The starting design, an antibody Fv, sat across a stretch of strand and loop on the HTH-type transcriptional regulator MerD and reached onto nearby helices. All structures and binding effects described here were computed, not measured.

Target sequence: MSAYTVSRLALDAGVSVHIVRDYLLRGLLRPVACTTGGYGLFDDTALQRLRFVRAAFEAGIGLDALARLCRALDAADGDGASAQLAVLRQLVERRREALASLEMQLAAMPTEPAQHAESLP

Starting design: VH: EVQLVQSGAEVKKPGASVKVSCKASGYTFTDLIIHWVRQAPGQGLEWIGGIYPKTGETKYRQKFQGRVTMTADTSTSTVYMELSSLRSEDTAVYYCARIGGINIVVEDSDPRHVWGQGTLVTVSS VL: DVQVTQSPSSLSASVGDRVTITCRSSQSLLYDEEFYALSWYLHKPGKAPQLLIYEASNRASGVPDRFSGSGSGTDFTLTISSLQPEDFATYYCMQNVQAPLTFGQGTKVEIK

Predicted complex (target, then binder):
Amino acid sequence: MSAYTVSRLALDAGVSVHIVRDYLLRGLLRPVACTTGGYGLFDDTALQRLRFVRAAFEAGIGLDALARLCRALDAADGDGASAQLAVLRQLVERRREALASLEMQLAAMPTEPAQHAESLP
Amino acid sequence: EVQLVQSGAEVKKPGASVKVSCKASGYTFTDLIIHWVRQAPGQGLEWIGGIYPKTGETKYRQKFQGRVTMTADTSTSTVYMELSSLRSEDTAVYYCARIGGINIVVEDSDPRHVWGQGTLVTVSS
Amino acid sequence: DVQVTQSPSSLSASVGDRVTITCRSSQSLLYDEEFYALSWYLHKPGKAPQLLIYEASNRASGVPDRFSGSGSGTDFTLTISSLQPEDFATYYCMQNVQAPLTFGQGTKVEIK
Repeated sequence: MSAYTVSRLALDAGVSVHIVRDYLLRGLLRPVACTTGGYGLFDDTALQRLRFVRAAFEAGIGLDALARLCRALDAADGDGASAQLAVLRQLVERRREALASLEMQLAAMPTEPAQHAESLP
Repeated sequence: EVQLVQSGAEVKKPGASVKVSCKASGYTFTDLIIHWVRQAPGQGLEWIGGIYPKTGETKYRQKFQGRVTMTADTSTSTVYMELSSLRSEDTAVYYCARIGGINIVVEDSDPRHVWGQGTLVTVSS
Repeated sequence: DVQVTQSPSSLSASVGDRVTITCRSSQSLLYDEEFYALSWYLHKPGKAPQLLIYEASNRASGVPDRFSGSGSGTDFTLTISSLQPEDFATYYCMQNVQAPLTFGQGTKVEIK
């Protein structure tokens, strides 16, 4: 079993310690144990969750939706977790479609000004 | 509200034992270590030891090793500290305390360190 | 073990005075390369210790703005910017970087 401090968790996930602390406050991460001084320790499951939450956030998924999923998983609420996963999958699909549409618009954008102004949409 | 409530005052003779209880409420009992700290008359605060209720693991200050036993009952959210072979210098107010850092407390309103009200233990012949 | 030593052991002050108390540790209190595990408490006879400052500089919830903590490494300071009647008490620093947890010997702040 691996035991991580906040700084080690942040280092291995490639994020700042401020991100880890923010995620703790939002209920996106939870410690598995604590030191005698009262500071949290984390395991490999916490690292995997941190990586997942970061990837989803960077893909444009809001932290509130992710927190609802994490709380359901932590409560062993299988139906709640399944419902939140379905919501998240739909959000991901909408984001993929929006990005694909934007890519098409960027590819169609003219780069030669004035010479073709009348043909531009 | 996070609270630690301790058992009442005790008067003991030298050589006896005392067992003080500390009941926790308002947070997940197993998440944080409960510490015991005492203050003898005219003296400062002295850490005795701590117990992690999740596992029952304990750590004691060396001077108390062999005389102190800490236990936790997760069904009642209660920690106990037993001090044996009492001497007059063990007369003190005994506190339980929950100590939590910024990286384990998830609510802004939660106090980081919570103390019980104290239990006076008097050892006199 | 990590020793922490307070200065002064006592002081006399008047309402409105600025008060400073220092705490020095035998080794760095840096935890996890991130913050200093040093707390300040106010303690009055017959009452439980009251947390004022945690992790060297963070004011605990409900603690008035006149209390502030500073310092790094091994040297820490508690400051009361304008002493109030309710602040006459004994103050302790405590390190929780590692077991055994250790307290300073205390600083008694008395009315002049």

Numbering is sequential along each chain. Antibody residues are marked heavy or light, and all others belong to the target. Heavy Ile33, His35, Tyr52 and Lys54 lined the target from Val32 to Thr36, while heavy CDR-H3 hydrogen-bonded to the backbone of target Gly38 and Gly40. Several light side chains surrounded target Tyr39, and light Asp32 formed hydrogen bonds with target Thr5, Val6 and Ser7. This design was the first baseline.

The heavy Asp31Gly + heavy Ile99Leu variant was expected to bind about as well as the baseline. Heavy Gly31 gave up the salt bridge to target Arg30, and heavy residue 99 still only grazed Gly37 and Gly38. The salt bridge therefore seemed dispensable. Neither mutation was kept.

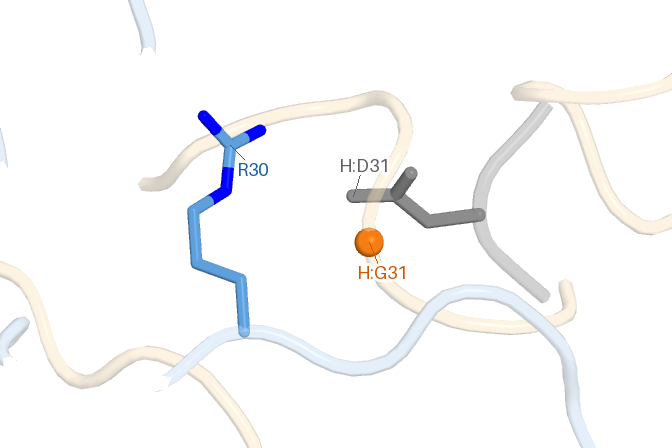
Heavy Asp31Gly near target Arg30, with the old side chain gray, the new one orange and the target blue. Throughout, dashed lines are the polar contacts of just the one model drawn; the description keeps to bonds found in a majority of the models.

Heavy Ile33Gln + heavy Asn103Leu kept predicted binding steady and was set aside. The glutamine added hydrogen bonds to the backbone of target Thr35 and Gly38. The leucine, lacking a polar group, lost the bond to Gly40 and moved from Val6 and Tyr39 to Leu25. Gains and losses may have cancelled.

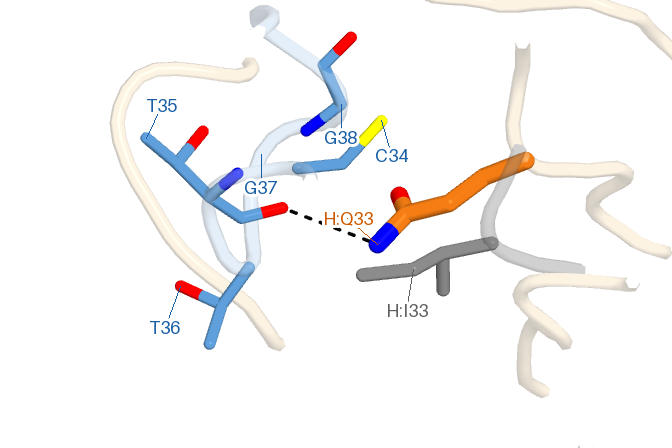
Heavy Ile33Gln with target Cys34 through Gly38.

The affinity of heavy Ile33Pro + light Asp32Glu was estimated to be lower than that of the baseline, which stayed. Proline preserved the packing against target Cys34 and Thr36. Glutamate still bonded to Thr5 but lost the side-chain hydrogen bonds to Val6 and Ser7. Its extra carbon may have fitted poorly at this helix start, though the proline could also have contributed.

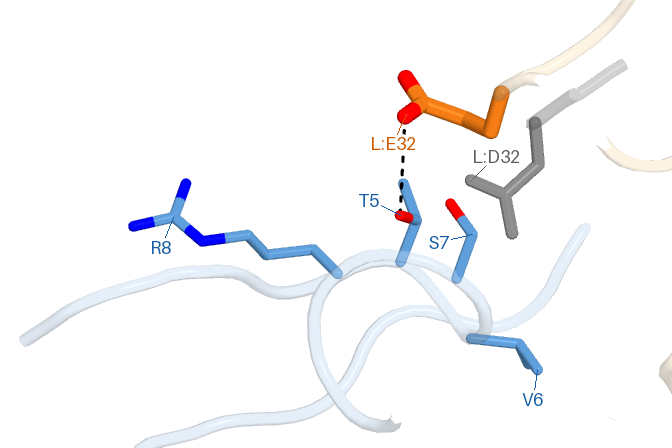
Light Asp32Glu with target Thr5, Val6, Ser7 and Arg8.

The heavy Ile104Val + heavy Val106Leu variant was predicted to bind about as tightly as the baseline and was not retained. The shorter heavy Val104 rested on target Tyr39 instead of Pro31 and Cys34, apparently exchanging one nonpolar contact for another. Heavy residue 106 remained at the fringe of the interface.

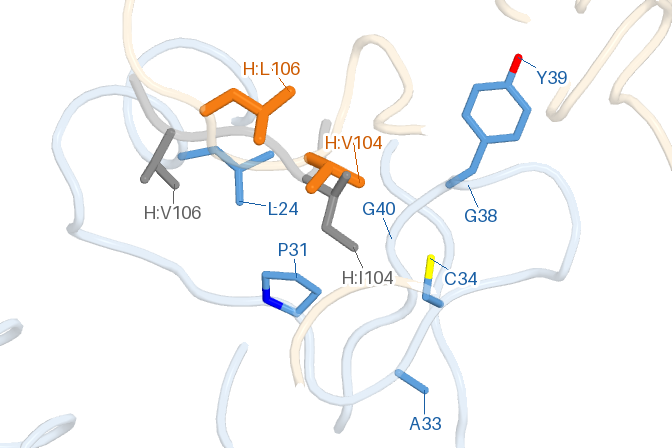
Heavy Ile104Val + heavy Val106Leu with target Leu24, Pro31, Cys34 and Tyr39.

Light Phe35Val + light Ala37Pro raised predicted binding and became the baseline. Both positions lay against target Tyr39 before and after. Heavy Lys59 gained a hydrogen bond to target Thr36, while light Asn96 lost its hold on Tyr39. These contacts did not clearly explain the gain, although the pair may have given light CDR-L1 a better shape around the tyrosine.

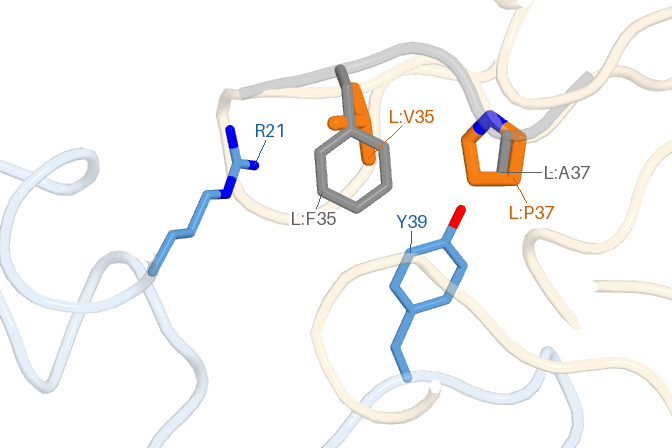
Light Phe35Val + light Ala37Pro with target Arg21 and Tyr39.

For heavy Gly101Phe + light Glu34Tyr, estimated affinity was close to the baseline's. The phenylalanine met target Tyr39 but lost glycine's backbone bond to Gly38. The new tyrosine covered Val6, Val17 and Arg21, where glutamate had made little contact in this baseline. Heavy Asn103, however, let go of target Val6, Tyr39 and Gly40, perhaps offsetting the added aromatic packing. The pair was dropped.

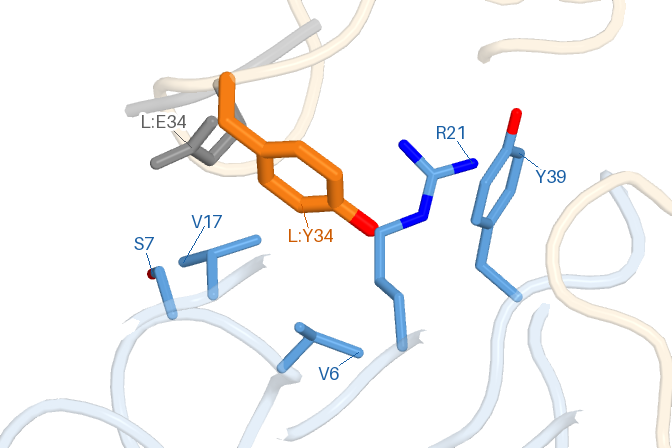
Light Glu34Tyr with target Val6, Val17 and Arg21.

The heavy Ile104Val + light Tyr31Phe variant was expected to bind less tightly than the baseline and was discarded. Valine traded target Pro31, Cys34 and Gly40 for Tyr39. Phenylalanine kept the ring contact with Tyr39, but neighbouring light Asp32 lost a hydrogen bond to target Ser7. Since heavy Ile104Val had been tolerated earlier, the cost may have depended on the combination.

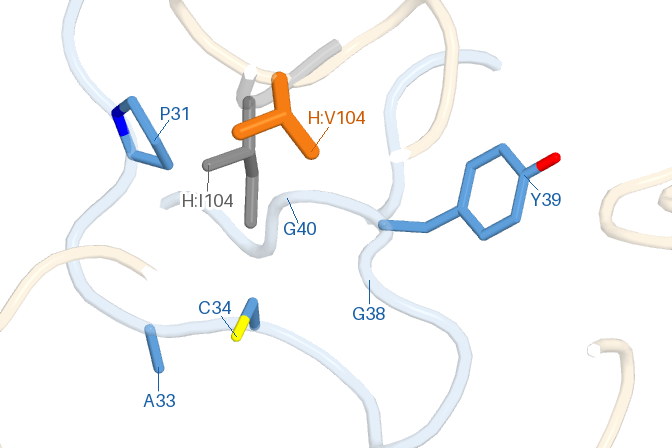
Heavy Ile104Val with target Pro31, Cys34, Tyr39 and Gly40.

Heavy Val106Ile + light Pro37Leu left modelled binding about level, and the baseline stood. The isoleucine lost valine's contact with target Leu24, while the leucine took over proline's contact with Tyr39. Small packing changes around Thr35, Thr36 and Tyr39 went both ways. Proline thus did not appear essential at light position 37.

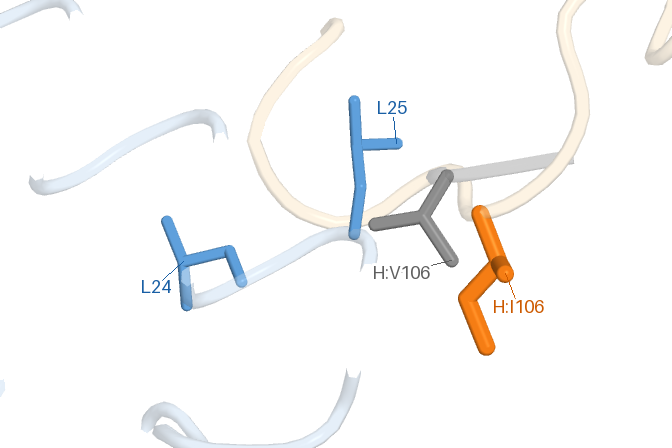
Heavy Val106Ile with target Leu24 and Leu25.

The affinity of heavy Asn103Asp + heavy Ile104Val was computed to be near the baseline's, and neither mutation was adopted. Aspartate, similar in shape to asparagine, preserved the contacts with target Val6, Tyr39 and the Gly40 backbone, suggesting that a charge was tolerated there. Valine again shifted onto Tyr39.

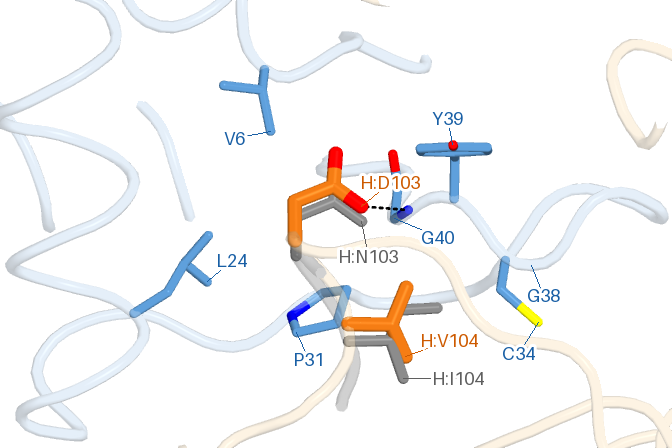
Heavy Asn103Asp + heavy Ile104Val with target Val6, Pro31, Tyr39 and Gly40.

The heavy Ile33Trp + heavy Ile102Gly variant was predicted to bind slightly more tightly than the baseline and replaced it. Where heavy Ile33 had simply leaned on target Cys34 and Thr36, tryptophan also covered Thr35 and hydrogen-bonded to the backbone of Cys34 and Thr35. A broad ring with an NH donor plausibly suited this exposed backbone. Heavy residue 102 made little contact either way, but glycine could have helped by changing the loop's flexibility. Heavy Lys59 lost its bond to target Thr36.

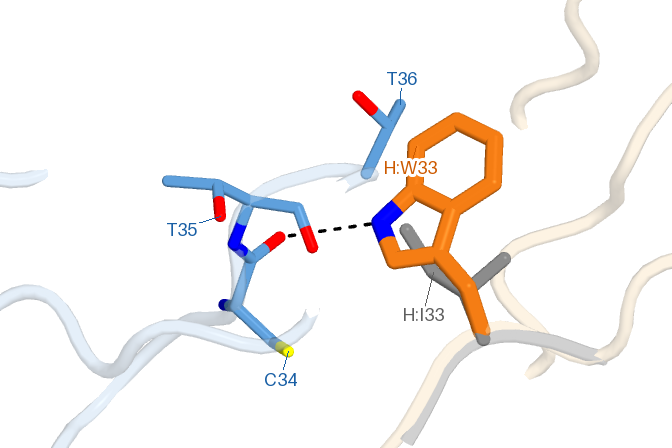
Heavy Ile33Trp with target Cys34, Thr35 and Thr36.

Heavy Gly100Val + light Glu33Asp slightly raised predicted binding and was carried forward as the baseline. Heavy residue 100 still only brushed target Gly38, and light residue 33 lost its faint contact with Ser7. The effect may have been indirect: the heavy Gly102 backbone gained a bond to target Arg21 and heavy Val105 reached Leu25, while heavy Ile104 left Pro31 and Cys34.

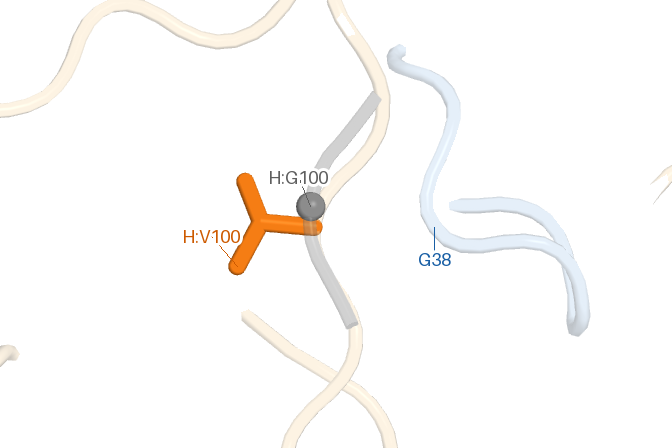
Heavy Gly100Val with target Gly38.

For heavy Glu107Asp + light Val97Arg, estimated affinity was similar to the baseline's, and the pair was not kept. Neither position had a lasting target contact before or after, which probably explained why even a new positive charge mattered little.

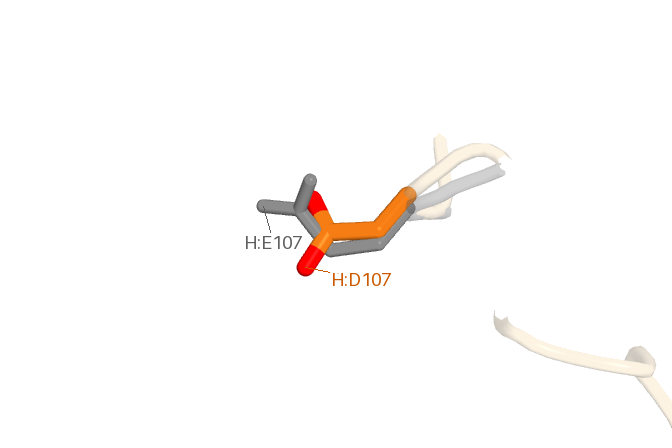
Heavy Glu107Asp, with no target residue close enough to draw.

The heavy Asn103His + heavy Ile104His variant was expected to bind more weakly than the baseline and was rejected. Heavy His103 stayed on target Val6 and Tyr39 but bonded to Arg21 instead of Gly40, while heavy His104 added backbone bonds to Gly38 and Gly40. Heavy Trp33 lost its bond to target Thr35, and heavy Gly102 its bond to Arg21. Two adjacent rings may have unsettled the fit, a cost that new salt bridges elsewhere apparently did not repay.

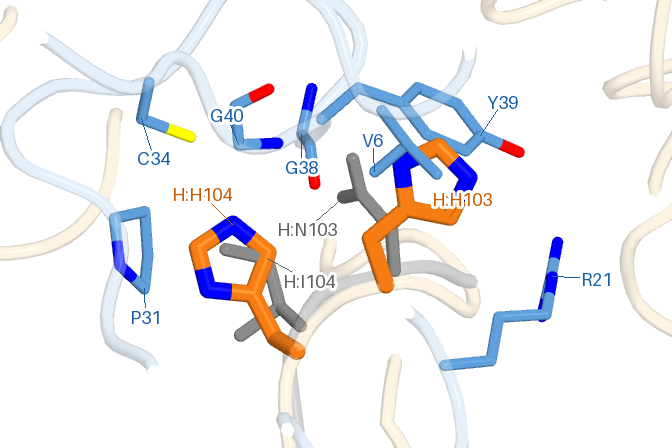
Heavy Asn103His + heavy Ile104His with target Val6, Arg21, Gly38, Tyr39 and Gly40.

Heavy Asn103Tyr + light Tyr31Phe held predicted binding steady, leaving the baseline in place. Heavy Tyr103 lost the hydrogen bond to target Gly40 but spread over Val6, Arg21, Tyr39, Gly40 and Phe42. Heavy Gly102 swapped its bond to target Arg21 for backbone bonds to Gly38 and Gly40, possibly compensating. Light Phe31 remained against target Tyr39.

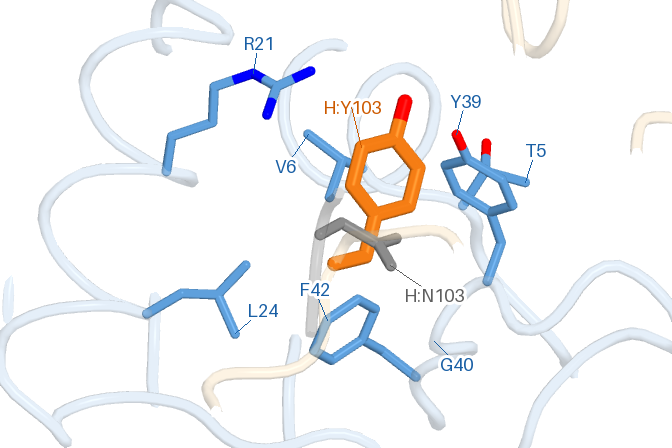
Heavy Asn103Tyr with target Val6, Arg21, Tyr39, Gly40 and Phe42.

The best design combined light Phe35Val + light Ala37Pro, heavy Ile33Trp + heavy Ile102Gly, and heavy Gly100Val + light Glu33Asp. It was predicted to bind far better than the start, with a confidently modelled interface.

Final design: VH: EVQLVQSGAEVKKPGASVKVSCKASGYTFTDLWIHWVRQAPGQGLEWIGGIYPKTGETKYRQKFQGRVTMTADTSTSTVYMELSSLRSEDTAVYYCARIVGGNIVVEDSDPRHVWGQGTLVTVSS VL: DVQVTQSPSSLSASVGDRVTITCRSSQSLLYDDEVYPLSWYLHKPGKAPQLLIYEASNRASGVPDRFSGSGSGTDFTLTISSLQPEDFATYYCMQNVQAPLTFGQGTKVEIK

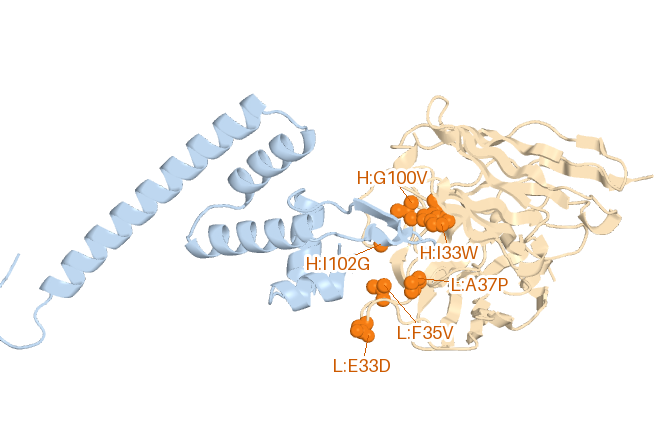
The final complex, with the target pale blue, the antibody pale orange and side chains that differ from the start as orange spheres.

Overall, the predictions favored a binder that followed the target's exposed backbone from Val32 to Gly40 and enclosed Tyr39. Heavy Trp33, His35, Tyr52 and Lys54, along with light Asn96, offered hydrogen-bond donors to that backbone, with the tryptophan and tyrosine adding broad packing. Around target Tyr39, the favored arrangement was an aromatic ring at light 31, compact nonpolar residues at light 35 and 37, and a hydrogen bond from light Glu55. The short carboxylate of light Asp32 suited target Thr5 through Ser7. Heavy 103 accepted Asn, Asp, Leu or Tyr in the combinations tried, beside aliphatic residues at heavy 104 and 105.

The predictions argued against glutamate at light 32 with proline at heavy 33, histidines at both heavy 103 and 104, and valine at heavy 104 with phenylalanine at light 31. Because every variant changed two positions, these preferences applied more firmly to the pairs than to any single mutation.